# Side-chain choices in a minibinder against an iron-sulfur cluster biosynthesis protein

The target is an iron-sulfur cluster biosynthesis protein from Actinomycetes: MLEVTPMAAEVINELTSQSAATDDGVGLRFALAVEQNSQAALELSLSEPVDGDEVVAAPAGAKVIMEPAAAQYLEDKVLDVREDSEGNPAFAIGRQDQPN

The starting design is an 85-residue minibinder: SNAEALEKFLLKLLALMFKFFKKMLKKGVDPKFRVLIDIKNRSATLEITTIPVPGAEVNEKDVEKLKEEMQKGVDELVEEWRKAR

Folding the sequences together gives this model.
Amino acid sequence: MLEVTPMAAEVINELTSQSAATDDGVGLRFALAVEQNSQAALELSLSEPVDGDEVVAAPAGAKVIMEPAAAQYLEDKVLDVREDSEGNPAFAIGRQDQPN
Amino acid sequence: SNAEALEKFLLKLLALMFKFFKKMLKKGVDPKFRVLIDIKNRSATLEITTIPVPGAEVNEKDVEKLKEEMQKGVDELVEEWRKAR
């Protein structure tokens, strides 16, 4: 399952508070499909889940919403926030580095 | 390797998408980003859809500038990806 750090959750909540969608269940939505013939599609939006999505409850009530294929890809990942070279917060995705 | 170059491209692409997500929300639009990636040819097509945030003042010239900047950023990442072998 994708892990979401407290700092990443805080940024997600900031983003969702500014979104056009105001319903319960709005979160950061990832869609990632790796198709045959070497094609992939990556989507990022603030939306409600659609049928079939996996919803991960992050700290402080933040939500991360994933299409099944994105959930599979992100299963061993951590969504974090780190400082870039200018000291600004930026999202980072890394491996959990966790034995079972 | 091809897998390492793709992963580096994807991580940088995600960082770029988040950066512009924040910038567009600050300009009063709620974006949806979609990037179609051709792994074999190392190419990508960026699609941006925006919806005005209710009650926000939106300067369309500022939003169009952000779209152009984001497109330029994607083009630079694709160029970097094509050079990585």

The site combines an exposed strand with a hydrophobic groove. The binder's first strand and the following loop form backbone hydrogen bonds with target S38, A40, L42 and L44. Alongside, its first helix lies in the groove lined by target L15, L28, F30, L42, L44, F91 and I93.

All structures and effects described here are a model's predictions, plausible but untested by experiment. Each trial modifies the incumbent, the best design so far, and is judged against it. Replacements carry forward only when they produce a new incumbent.

## The end of the helix and the paired strand

Trial 1, L25F, leaves predicted binding unchanged. Binder L25 rests against target L15 and Q18, and phenylalanine also reaches L46. Nearby, binder F21 gains hydrophobic contacts, while D30 trades its packing against target S19 and A20 for a hydrogen bond to S19. These shifts may offset one another.

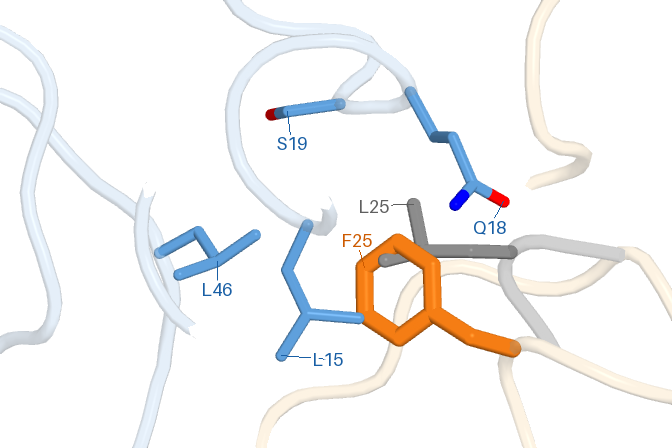
L25F, with the old side chain in gray, the new one in orange, and target L15, Q18, S19 and L46 in blue. Dashes in these pictures mark polar contacts in a single prediction; the text goes by what most predictions agree on, which may be fewer bonds.

In trial 2, L36V is predicted to be tolerated. Valine generally suits a strand, but like leucine it only grazes target A40 and A41, so there is probably little to gain or lose.

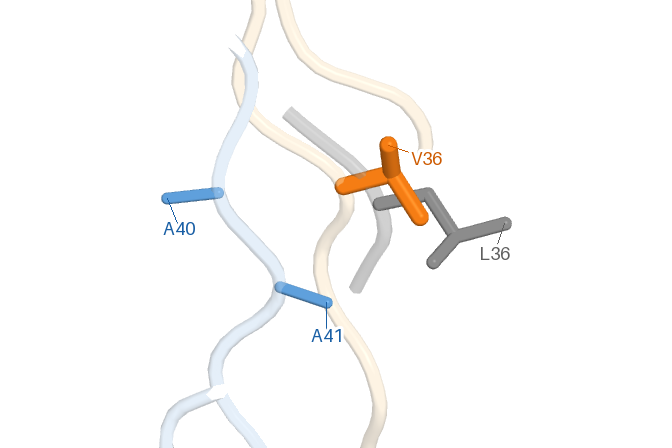
L36V beside target A40 and A41.

## The helix at the rim of the groove

Trial 3 makes two replacements, L11E/K22W, and is predicted to strengthen binding. Binder K22 scarcely reaches target L15, whereas tryptophan lies against V11, E14, L15 and P89. Its broad ring plausibly shields this largely nonpolar patch from water. Binder K26 also gains a salt bridge to target E14, although binder D30 loses its contacts with target S19 and A20.

At binder position 11, leucine's contact with target I93 gives way to a glutamate that only brushes Y73, K77, I93 and G94. The contacts point toward tryptophan as the source of the gain, but neither replacement is tested alone. Both enter the new incumbent.

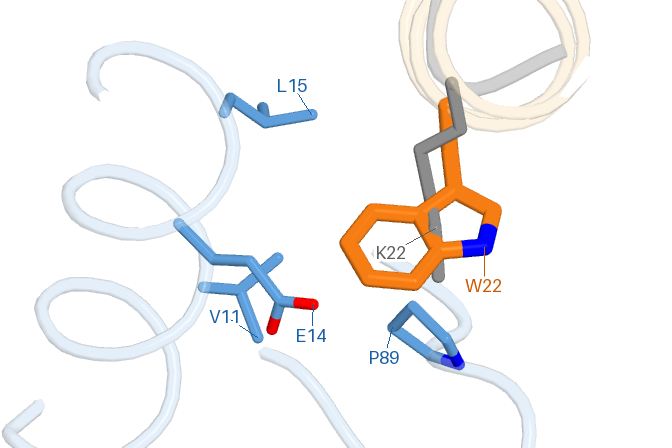
K22W with target V11, E14, L15 and P89.

## Along the strand pairing

F33M, in trial 4, is predicted to be harmless. Either residue pairs with target L44 through a backbone hydrogen bond, which does not require an aromatic ring. Binder K32 loses its salt bridge to target E43 at no evident cost.

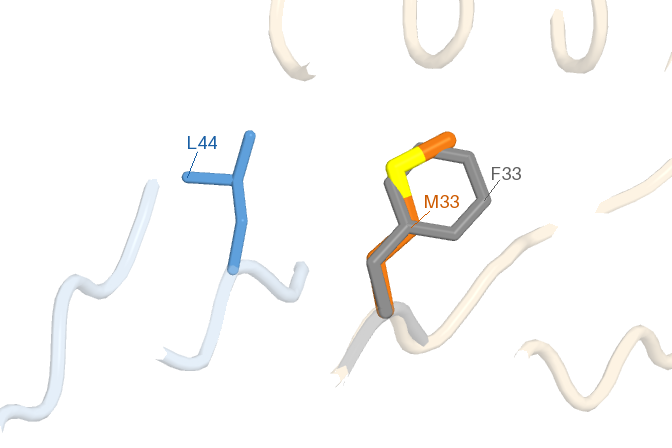
F33M next to target L44.

Predicted binding is unchanged by D38S in trial 5. The binder's aspartate makes only glancing contact with target S38 and Q39, as does serine, so its charge appears dispensable.

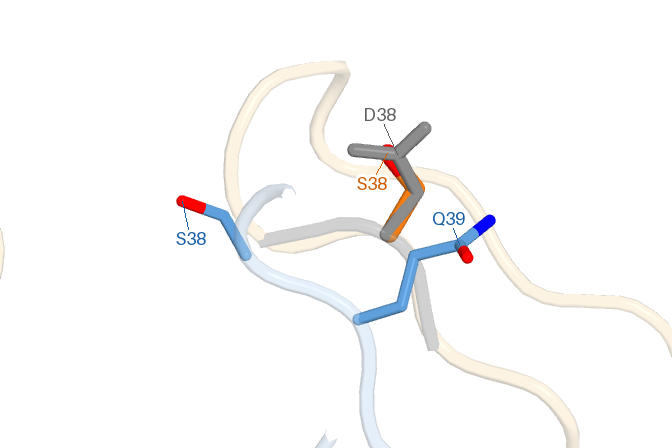
Binder replacement D38S near target S38 and Q39.

Trial 6 combines L36R/K40R and is predicted to be neutral. Binder L36 leans on target A41 in this incumbent, and arginine loosens that contact. K40R keeps a positive charge at the fringe of the site, near target S38. Binder D30 regains its hydrogen bond to the backbone of target A20, without a net benefit.

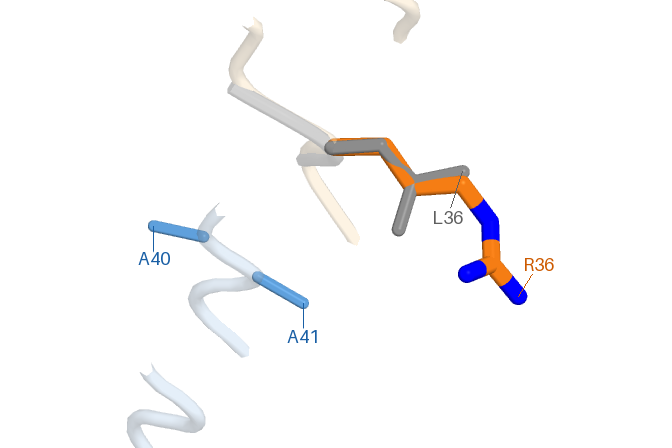
L36R alongside target A40 and A41.

## The helix face in the groove

Trial 7, F18I/W22R, is predicted to be tolerated. Binder F18 touches target L28, F30, L44, L79 and F91, of which isoleucine retains only F30 and F91. Arginine at binder position 22 keeps target V11 and L15, loses P89, and takes over from binder K26 in the salt bridge to target E14. Its long aliphatic stem may partly stand in for the ring, although opposing effects of the two replacements could also be cancelling.

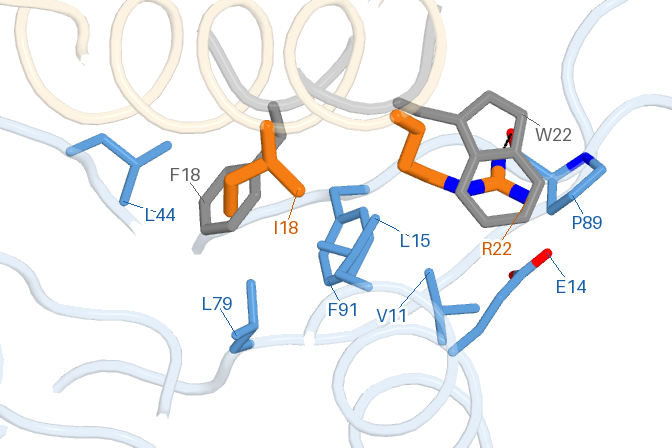
F18I/W22R among target V11, E14, L15, L44, L79, P89 and F91.

With W22Y in trial 8's successor position set aside, the next change returns to the strand.

Trial 8 introduces L36E/D62E, and predicted binding is unchanged. Glutamate at binder position 36 gives up leucine's close contact with target A41. Position 62, on the binder's second helix, has no lasting contact with the target as either acid.

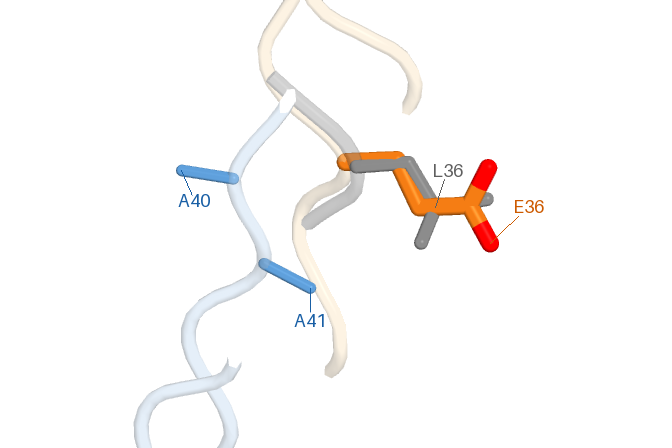
L36E near target A40 and A41.

In trial 9, W22Y is predicted to be harmless. Tyrosine covers target V11, L15 and P89 as tryptophan does, and exchanges E14 for F91. Either aromatic ring seems adequate for this patch, and the incumbent keeps W22.

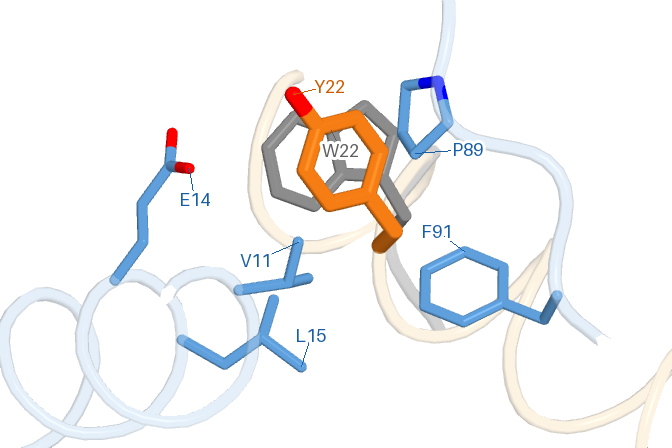
W22Y with target V11, E14, L15, P89 and F91.

F18L, the replacement in trial 10, is predicted to improve binding. Leucine retains target L28, L44 and F91 but gives up F30 and L79. Further along the helix, binder E11 forms a salt bridge with target K77, while binder E7 comes near the like-charged target D76. The local contacts alone do not explain the gain. One possibility is that leucine lets the helix settle more comfortably, while still reaching target L28 and L44, which isoleucine misses in trial 7. F18L joins the incumbent.

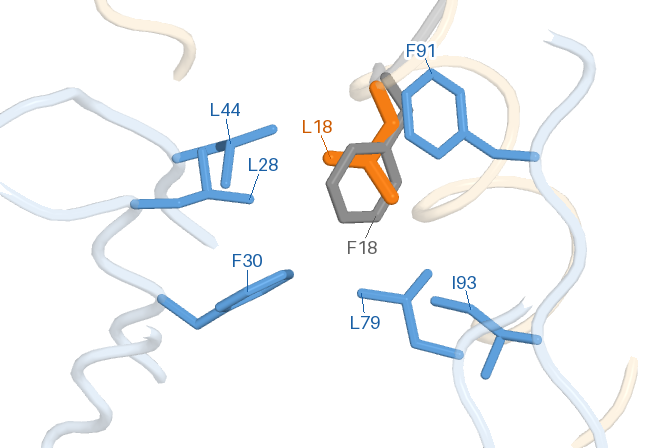
F18L among target L28, F30, L44, L79, F91 and I93.

Trial 11 makes the replacement F21M, which is predicted to be advantageous. Binder F21 lies against target L44, S45 and L46. Methionine keeps all of these and adds L15 and L28, suggesting that a flexible, unbranched chain follows this part of the groove better than a rigid ring. This design becomes the incumbent.

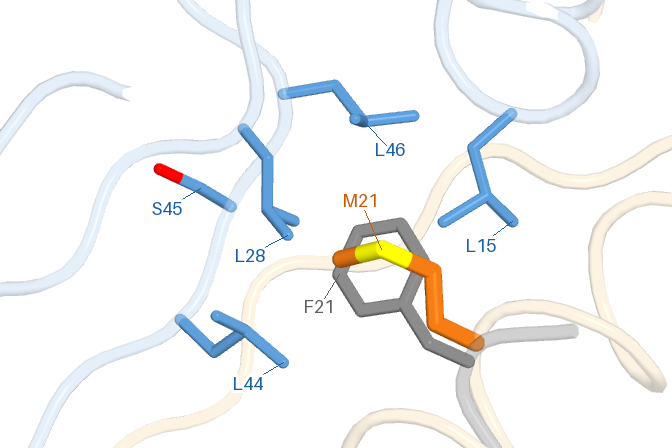
F21M with target L15, L28, L44, S45 and L46.

## Where helix and strand meet the target's edge

In trial 12, M17Y/F33I is predicted to be severely damaging. Like binder M17, tyrosine contacts target L42, E43 and L44, and it adds a hydrogen bond to the L42 backbone. Binder I33 preserves the backbone pairing with target L44. Elsewhere, however, binder E7, E11 and D30 lose their polar links to target Y73, K77 and S19, respectively.

Such scattered losses suggest that the binder has shifted, perhaps to make room for the tyrosine ring. Neither replacement is isolated, and tolerance of methionine at position 33 does not establish tolerance of branched isoleucine. The incumbent keeps M17 and F33.

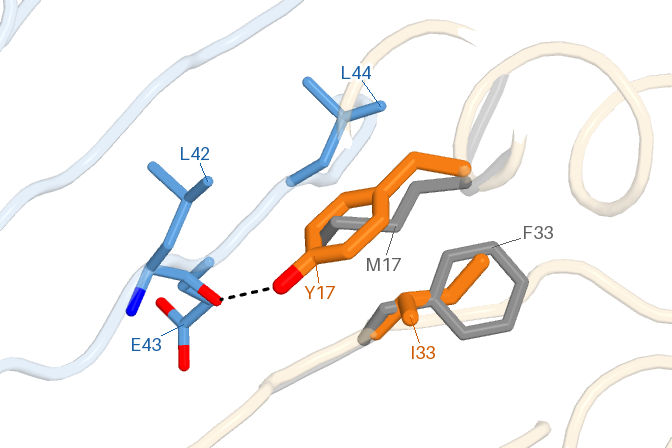
M17Y/F33I beside target L42, E43 and L44.

Trial 13 tests L36R alone, and predicted binding is unchanged. Leucine and arginine both merely skim target A40 and A41 here, and the outcome agrees with trial 6.

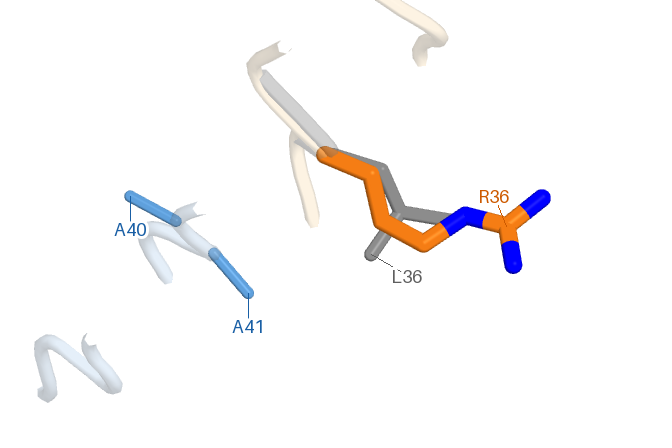
L36R next to target A40 and A41.

The pair L14I/L36E, in trial 14, is predicted to be tolerated. Isoleucine at binder position 14 meets target F30, L42 and I93 just as leucine does, so this hydrophobic patch seems to accept either shape. Position 36 remains peripheral as glutamate. Binder K32 gains a salt bridge to target E43, while binder M17 loses contact with that residue and D30 loses its hydrogen bond to target S19.

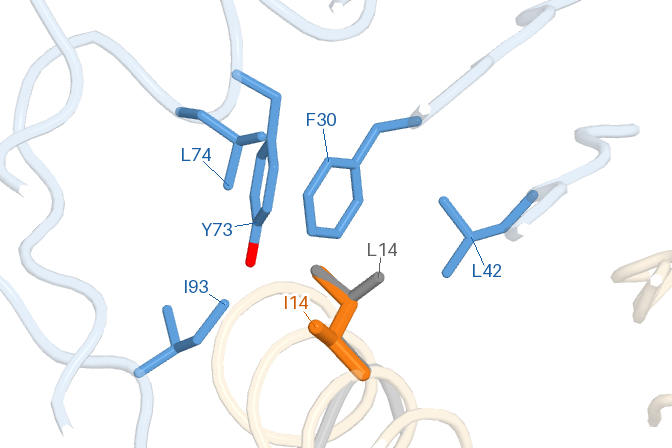
L14I among target F30, L42, Y73, L74 and I93.

Trial 15 applies L36V to the present incumbent and is predicted to be neutral. Contact with target A40 and A41 stays marginal, so the altered helix appears to place no new demand on this side chain.

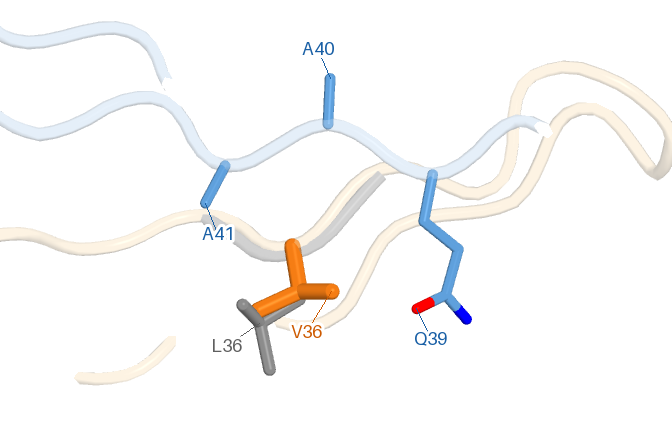
L36V with target Q39, A40 and A41.

In trial 16, K40S is predicted to be harmless. This binder loop position hardly engages target S38 as either lysine or serine, suggesting that neither length nor charge matters much here.

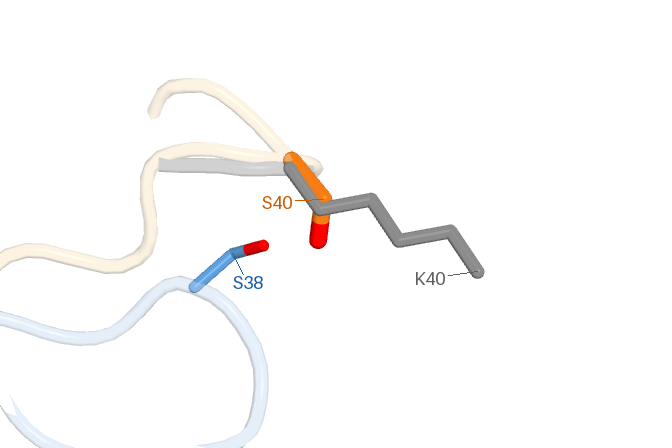
K40S near target S38.

## The interface as a whole

The best design comes from trial 11. It carries L11E/F18L/F21M/K22W, and its predicted binding is greatly improved over the start.

Its sequence is: SNAEALEKFLEKLLALMLKFMWKMLKKGVDPKFRVLIDIKNRSATLEITTIPVPGAEVNEKDVEKLKEEMQKGVDELVEEWRKAR

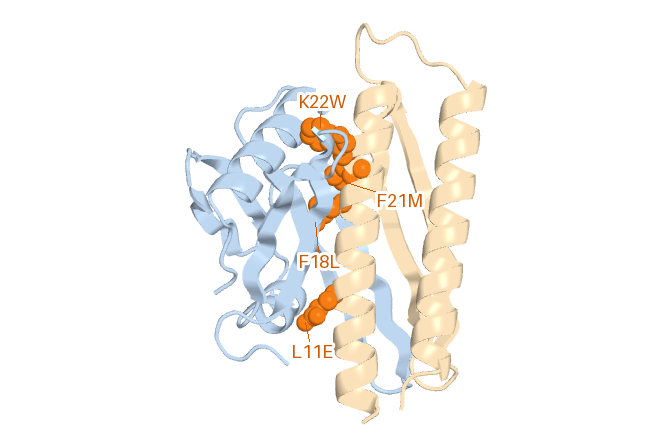
The final complex, with the target in pale blue, the binder in pale orange, and the side chains of L11E/F18L/F21M/K22W as orange spheres.

The predictions favor a binder that pairs with the target's exposed strand through the backbone of positions 33, 35, 37 and 39, and fills the groove with a hydrophobic helix face. On that face, fit appears to matter more than bulk. Leucine at 18 and methionine at 21 are each preferred to phenylalanine, while 14 accepts leucine or isoleucine and 25 accepts leucine or phenylalanine.

At the rim, the favored designs place tryptophan or tyrosine at binder position 22, over target V11, L15 and P89, and arginine is tolerated there alongside F18I. Glutamate at binder position 11 can pair with target K77, although its separate contribution is unknown. Binder positions 36, 38, 40 and 62 accept the replacements tried but offer no predicted gain. The combination to avoid is tyrosine at 17 with isoleucine at 33, where the predictions strongly favor keeping methionine and phenylalanine.